User: The target is the regulator of ribonuclease activity B domain-containing protein from Ferrimonas.

Target sequence: MAFPNDANGELLSLMQQEGIDLTQPYMLDFYVVFGSEKQGQLTAEAVTEAFPGAGVFLNLSEDTGQWELRLQQEMVPEYEAIGAIEARLAELAKPFKGKTDGWGMLEPEDEEE

Starting minibinder: QKRFRRRAKELLERLIRKAAERRKGDFDVTIDFSPDEYYVYIYMDAKSEHLEELLIRLARFLRFRAKIKEIQ

A model of the two together, with the target as the first chain:
């Protein structure tokens, strides 16, 4: 119950409850979706300028037909930092009708034997 | 295929059910994973405050893409 009662706060609370160590850095991906490539490209230019040094990728999701912008940063997944990034992405995407679409942290791992 | 994806599916299902329990179990969800991917289809029989935003984030957190639909 150390987190605010919103989507990100509940997510982090659930992760902590599952024993995930939220005090160490992870590679995080933040997502924004668009209906057209052009909207995504313009937003990606703005995001690259706003987040120098971060990975910025734009890909077509064949299964949804949506263009997905992915902002990649290594960071400790702190509530306020995550919220600030999502808010900034929403701001940068708004002129081009982009919508934030969550974020991911845990990488799928191959089990090698 | 990959053992981690099986664990990720189990974890996601558990987390979604915990979210439902926090809401006093007043809604039901059906969860359907696509083979070898990435997508999870979530069908809900009711709405709840910020639940859709939470489910999108839970799925992305575990590297799934959620498609959410309210059903009756």
């Amino acid at each position: 119950m150390a987190f605010p009662n919103d989507a990100n706060g509940e997510l982090l609370s659930l992760m902590q409850q599952e024993g995930i160590d939220l005090t160490q850095p992870y590679m995080l991906d933040f997502y924004v979706v668009f209906g057209s490539e052009k909207q995504g490209q313009l937003t990606a230019e703005a995001v690259t300028e706003a987040f120098p040094g971060a990975g910025v990728f734009l890909n077509l999701s064949e299964d949804t037909g949506q263009w997905e912008l992915r902002l990649q940063q290594e960071m400790v997944p702190e509530y306020e930092a995550i919220g600030a990034i999502e808010a900034r992405l929403a701001e940068l995407a708004k002129p081009f009708k982009g919508k934030t679409d969550g974020w991911g942290m845990l990488e799928p791992e191959d089990e090698e034997e | 295929q990959k053992r981690f994806r099986r664990r990720a599916k189990e974890l996601l299902e558990r987390l979604i059910r915990k979210a439902a329990e926090r809401r006093k179990g007043d809604f039901d969800v059906t969860i359907d994973f696509s083979p070898d991917e990435y997508y999870v289809y979530i069908y809900m029989d009711a709405k709840s405050e910020h639940l859709e935003e939470l489910l999108i984030r839970l799925a992305r957190f575990l590297r799934f893409r959620a498609k959410i639909k309210e059903i009756q």

Reply: All structures and changes in binding described here are predictions, not measurements.

User: The starting binder is the reference. How does Arg22Phe + Tyr38His do? Arg22, in helix 1, forms a salt bridge with target Glu10, hydrogen-bonds to Ser13 and Gln17, and lies against Leu14. Loop residue Tyr38 has no lasting contact.

Reply: Predicted binding is much weaker. Neither new residue engages the target, probably in part because phenylalanine cannot supply arginine's charge or hydrogen bonds.

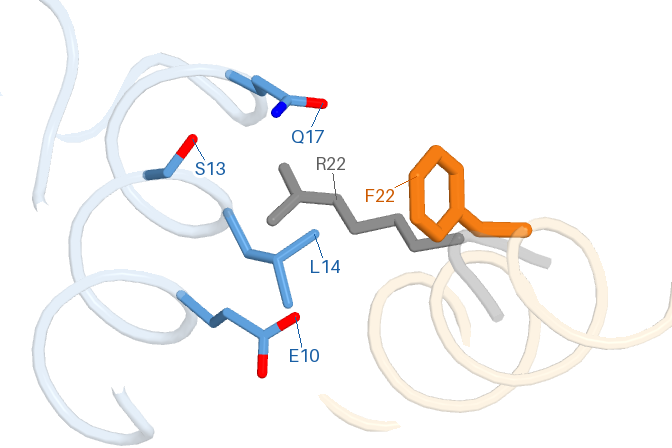
Arg22Phe near target Glu10, Ser13, Leu14 and Gln17, with the old side chain gray, the new one orange and target residues blue. Only one of the repeated predictions is pictured each time, with dashes for its possible hydrogen bonds; the text follows the consensus of the predictions, so the two can differ.

User: And Tyr38Leu + Arg63His? Loop residue Arg63 pairs with target Asp29, hydrogen-bonds to the Met105 and Leu106 backbone, and touches Leu106 and Pro108.

Reply: This mutant ranks lower. Leu38 makes no steady contact, and His63 only touches target Leu106. Histidine is likely too short and too weakly charged to maintain the polar links.

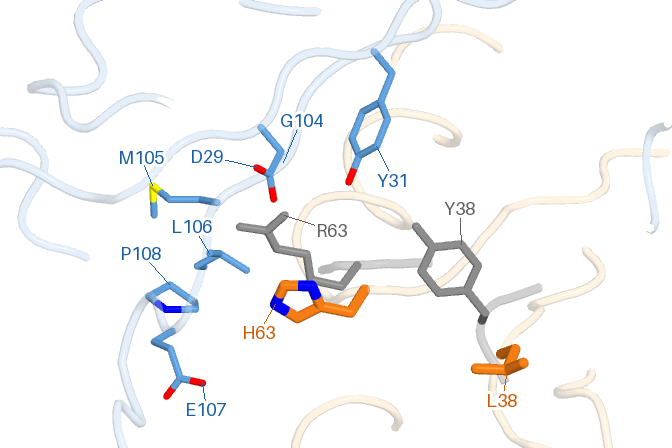
Arg63His and Tyr38Leu, with target Asp29, Tyr31 and Gly104 through Pro108.

User: What about Arg22Phe + Arg57Glu? Arg57, in helix 2, pairs with target Glu86, hydrogen-bonds to Asn8, and rests on Ala7, Leu11 and Trp103.

Reply: The predicted effect is strongly negative, and the binder has no reliable placement. Glu57 could repel target Glu86, adding to the loss of Arg22.

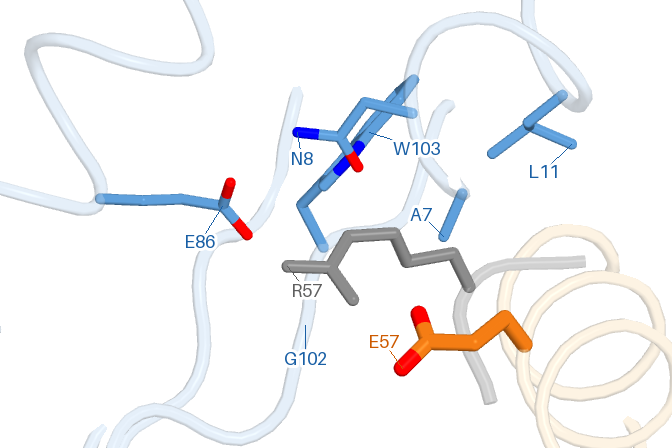
Arg57Glu near target Asn8, Leu11, Glu86 and Trp103.

User: Arg5Val + Arg22Pro? Arg5, in the N-terminal loop, touches target Pro108.

Reply: It ranks far lower, with too uncertain a structure to read contacts from. Proline lacks Arg22's polar groups and may also distort helix 1.

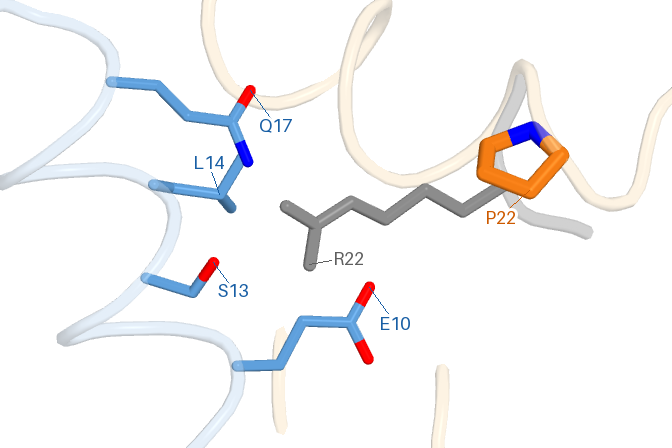
Arg22Pro near target Glu10, Ser13, Leu14 and Gln17.

User: Ala19Arg + Arg60Phe? Ala19, in helix 1, grazes target Glu10. Arg60, in helix 2, pairs with target Glu68 and Asp101, hydrogen-bonds to Asp101's backbone, and meets Tyr31, Gly102 and Trp103.

Reply: This is computed to be highly unfavorable, again without a trustworthy bound structure. Losing a positive charge between two acids is a plausible cause, though Arg19 may contribute.

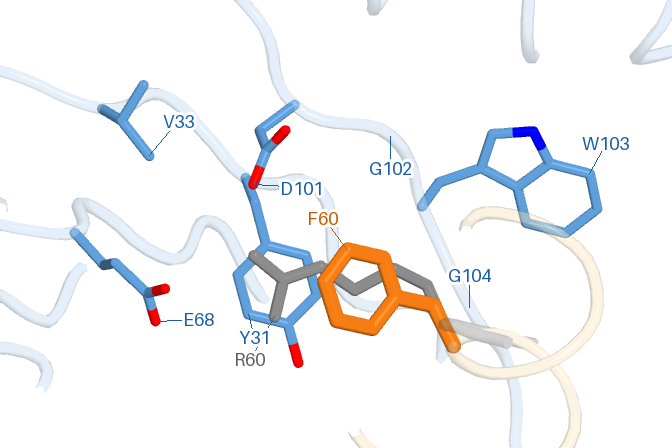
Arg60Phe near target Tyr31, Glu68, Asp101 and Trp103.

User: Arg57Tyr + Arg65Gln? Besides Arg57's link to target Glu86, this involves strand 3, where Arg65 pairs with target Glu68 and Asp101 and hydrogen-bonds to Gln66.

Reply: The mutant underperforms in silico. Tyr57 lies against target Ala7 and Gly102, while Gln65 just brushes Ser61. Both residues lose their salt bridges, which likely matters on this acidic surface.

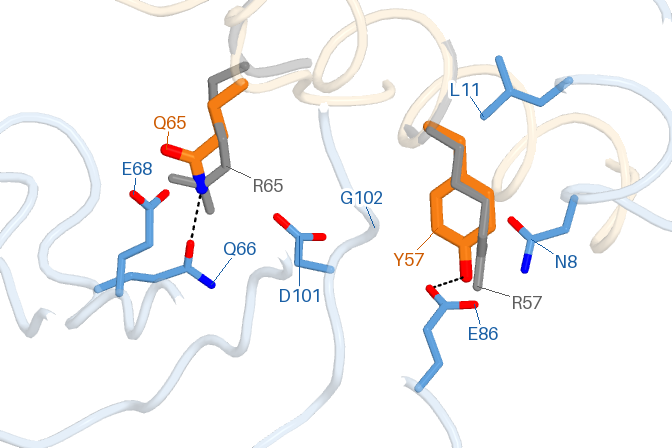
Arg57Tyr and Arg65Gln near target Gln66, Glu68, Glu86 and Asp101.

User: Lys2Leu + Arg14Lys? Lys2 sits in a loop with no stable contact, and Arg14, in helix 1, pairs with target Glu18.

Reply: Predicted binding is far weaker. Leu2 stays free and Lys14 keeps the salt bridge. Binder Ile56 and Arg65 lose contacts with target Asp101, but the local changes do not explain so large a drop.

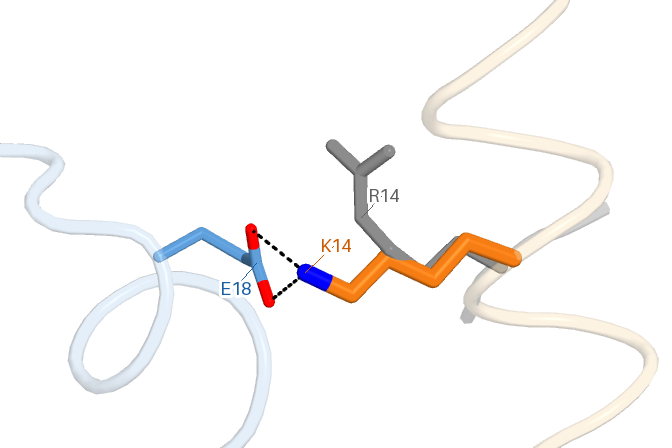
Arg14Lys beside target Glu18.

User: Arg22Ala + Tyr39Ile? Tyr39, in strand 2, hydrogen-bonds to target Ser61 and leans on Asp63 and Thr64.

Reply: It ranks much lower. Ala22 reaches nothing, and Ile39 retains only target Asp63. Both remove hydrogen bonds, so either could contribute.

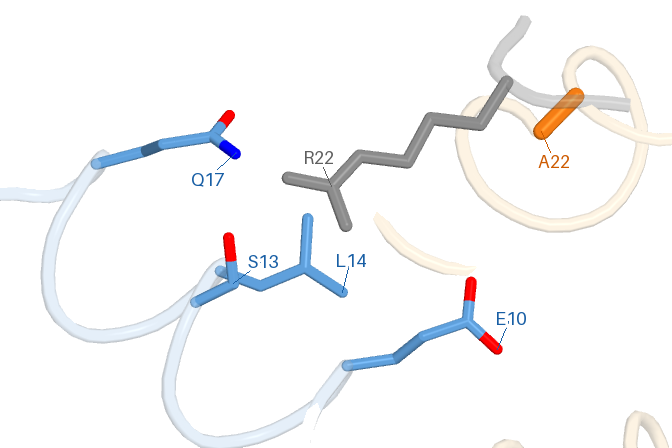
Arg22Ala near target Glu10, Ser13, Leu14 and Gln17.

User: Phe4Arg + Arg57Lys? Loop residue Phe4 has no regular contact, while Arg57 has its links to target Asn8 and Glu86.

Reply: The predicted effect is positive, and this mutant becomes the reference. Arg4 rests against target Asp110 and makes a backbone-to-backbone hydrogen bond with it. Lys57 keeps Ala7 and the Glu86 salt bridge. Added positive charge may suit the target's acidic tail, though neither mutation is tested alone.

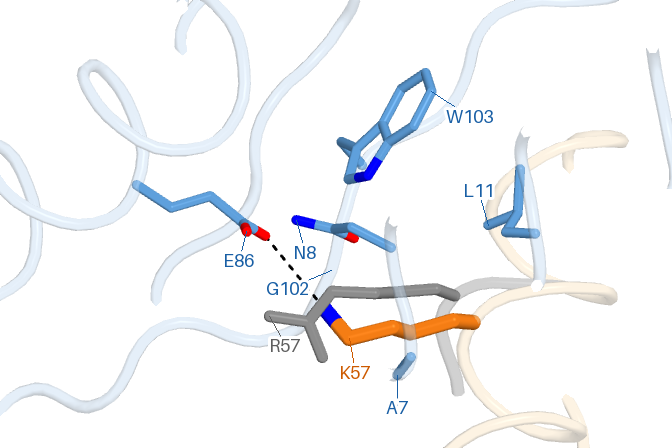
Arg57Lys near target Ala7, Asn8, Glu86 and Trp103.

User: Arg22Glu + Glu53Arg? Arg22 still pairs with target Glu10, and Glu53, in helix 2, now touches target Ala7.

Reply: The mutant underperforms badly in silico. Arg53 has no steady partner, and Glu22 puts a negative charge beside target Glu10, probably replacing attraction with repulsion.

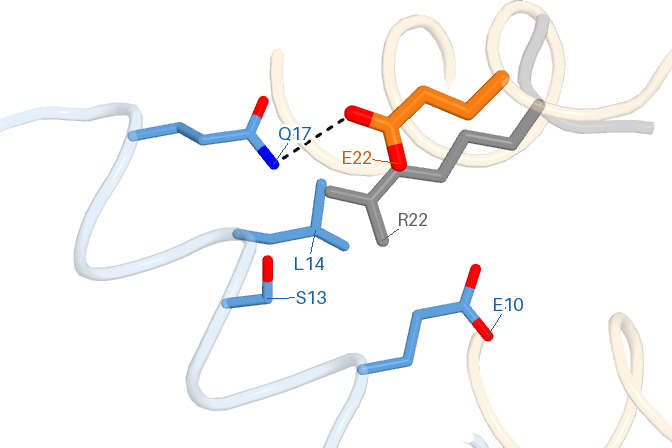
Arg22Glu near target Glu10, Ser13, Leu14 and Gln17.

User: Pro35Gly + Phe61Ala? Loop residue Pro35 has no lasting contact. Phe61, in helix 2, nestles among target Leu11, Met15, Trp103, Met105 and Leu106, with backbone hydrogen bonds to the last three.

Reply: Predicted binding is stronger, so both mutations enter the reference. Gly35 stays free, and Ala61 keeps target Leu11 and all three backbone partners. The backbone of binder residues 5 to 7 now bonds to target Asp110, while Arg22 loses its Glu10 salt bridge. The ring appears dispensable, but the gain could come from either mutation.

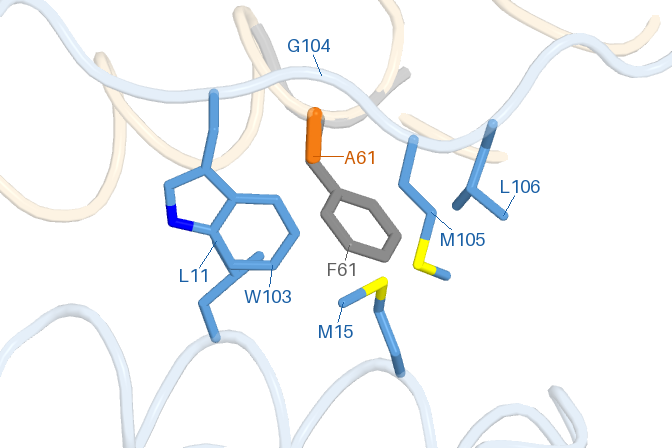
Phe61Ala near target Leu11, Met15 and Trp103 through Leu106.

User: Arg23His + Lys57Gln? Arg23, in helix 1, pairs with target Glu10. Lys57 contacts target Ala7, Asn8 and Glu86.

Reply: This is computed to be unfavorable. His23 hydrogen-bonds to target Glu10, and Gln57 touches Leu11 and bonds to Trp103's backbone. These probably cannot make up for the lost salt bridges, and the Asp110 backbone bonds disappear too.

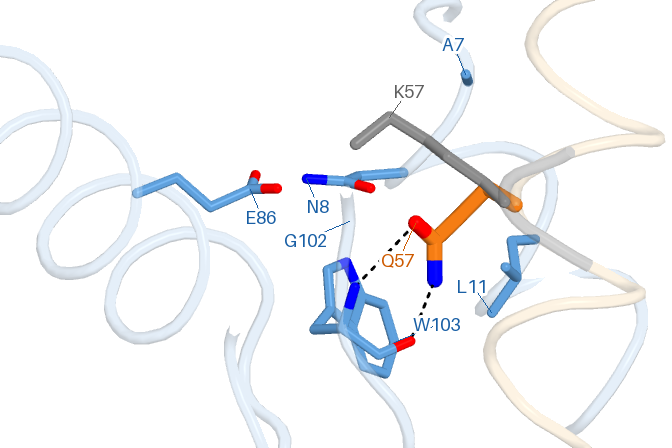
Lys57Gln near target Asn8, Leu11, Glu86 and Trp103.

User: Arg5Leu + Arg22Ala? Arg5's backbone bonds to target Asp110, and Arg22 holds target Ser13, Leu14 and Gln17.

Reply: The predicted effect is large and negative. Both positions lose contact, and binder Arg6 and Arg7 release target Asp110. The result suggests that Arg22 matters even without its salt bridge, though Leu5 may share the blame.

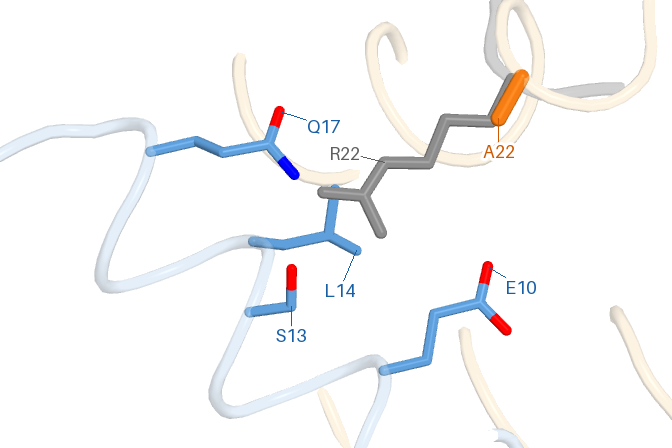
Arg22Ala with target Glu10, Ser13, Leu14 and Gln17.

User: Asp36Arg + Tyr39Ile? Loop residue Asp36 has no stable partner, and Tyr39 now touches only target Asp63.

Reply: It ranks lower. Arg36 skims target Asp63, and Ile39 keeps its contact there. Those changes explain little, although the distant Asp110 backbone bonds are lost.

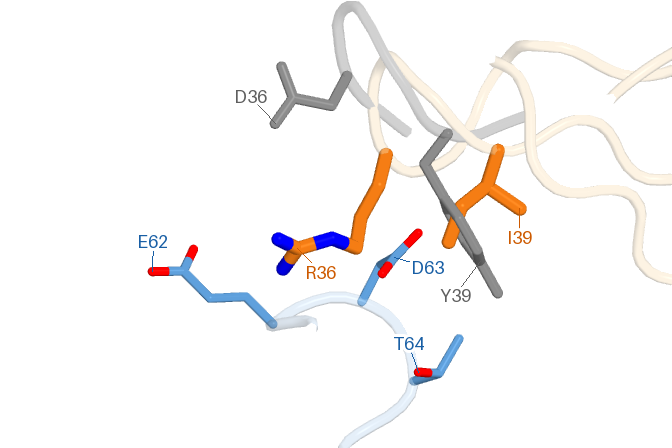
Tyr39Ile and Asp36Arg, with target Glu62, Asp63 and Thr64.

User: Lys18Arg + Ile56His? Lys18, in helix 1, touches target Gln17 and pairs with Glu18. Ile56, in helix 2, no longer has a steady contact.

Reply: This mutant outperforms the reference in silico and replaces it. Arg18 keeps both contacts and also lies against target Glu18. His56 hydrogen-bonds to target Asp101, while binder Arg65 switches from Asp101 to Ser61 and Asp63. Both new side chains plausibly fit their acidic neighbors better.

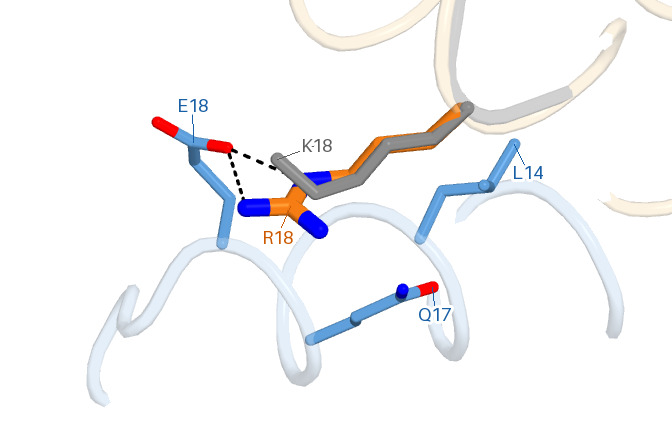
Lys18Arg near target Leu14, Gln17 and Glu18.

User: Asp36Lys + His50Arg? Asp36 now sits near the like-charged target Asp63. His50, in helix 2, touches target Asp6 and Ala7 and hydrogen-bonds to Glu10.

Reply: It is computed to be very unfavorable. Lys36 finds no partner, while Arg50 pairs with target Glu10 and hydrogen-bonds to Asn5 and Asp6's backbone. These attractive contacts do not explain the drop, though binder residues 5 to 7 lose links to target Glu109 and Asp110.

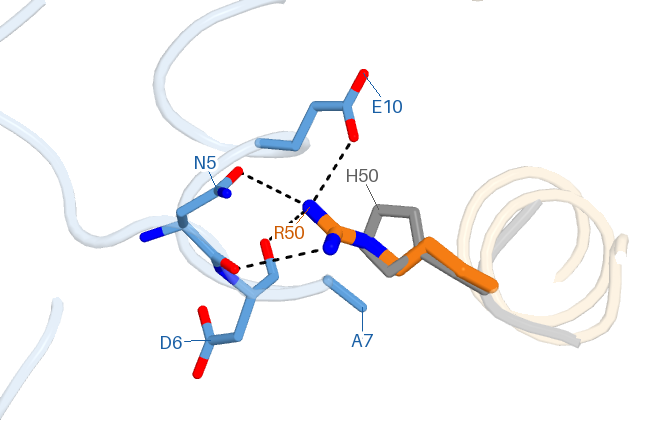
His50Arg near target Asn5, Asp6, Ala7 and Glu10.

User: Ser34Leu + Lys67His? Neither Ser34, in a loop, nor Lys67, in strand 3, has a lasting target contact.

Reply: Predicted binding is weaker. The replacements make no steady contact either, so any effect is probably indirect. Binder Arg6 and Arg7 lose some hold on the target's tail.

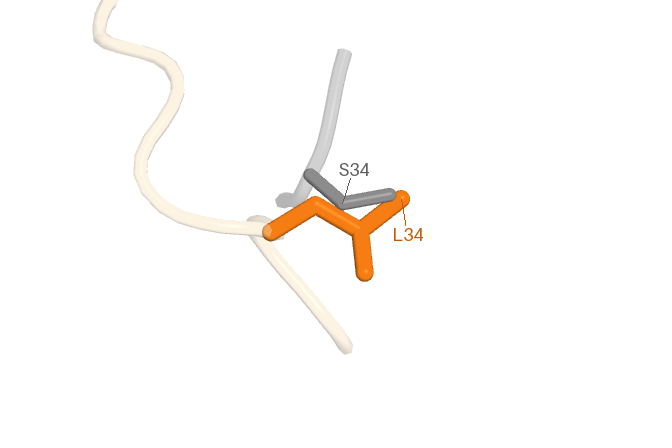
Ser34Leu, with no target residue close enough to be drawn.

User: Which design is best overall, and what does this target want?

Reply: The best carries Phe4Arg + Lys18Arg + Pro35Gly + Ile56His + Arg57Lys + Phe61Ala. It ranks far higher than the start, with a confidently predicted interface.

Final sequence: QKRRRRRAKELLERLIRRAAERRKGDFDVTIDFSGDEYYVYIYMDAKSEHLEELLHKLARALRFRAKIKEIQ

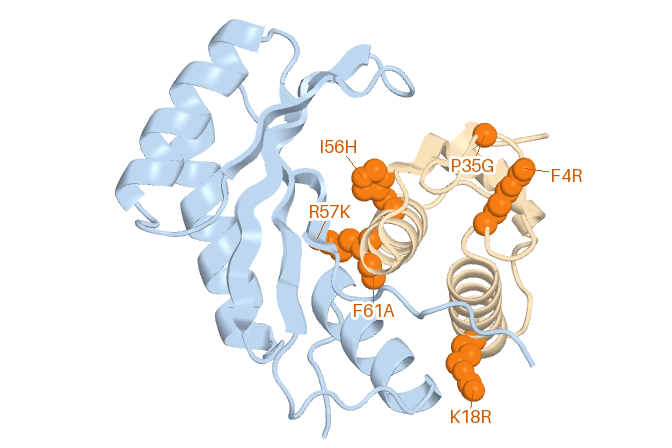
The whole final complex, with the target pale blue, the binder pale orange and side chains that differ from the start as orange spheres.

The predictions favor positive charges around a nonpolar patch, although paired mutations leave each residue's share uncertain. In helix 1, they favor Arg14 and Arg18 against target Glu18, Arg23 against Glu10, and Arg22 reaching Ser13 and Gln17. Every mutant replacing Arg22 ranks far lower.

Further along, they favor Lys57 or Arg57 facing target Glu86, Arg60 between Glu68 and Asp101, Arg63 at Asp29, and a hydrogen-bonding residue such as His56 at Asp101. Binder Leu15, Leu54 and Leu58 cover the patch at target Leu11 and Leu14. Alanine suffices at binder position 61, whose backbone pairs with target Trp103, Met105 and Leu106. The binder's arginine-rich N-terminus holds target Glu109 and Asp110, largely through backbone bonds.

The predictions argue against acidic or uncharged replacements at binder positions 22, 57, 60 and 63, and against adding positive charge indiscriminately, since the mutants that introduce it at 19, 36, 50 or 53 all rank lower.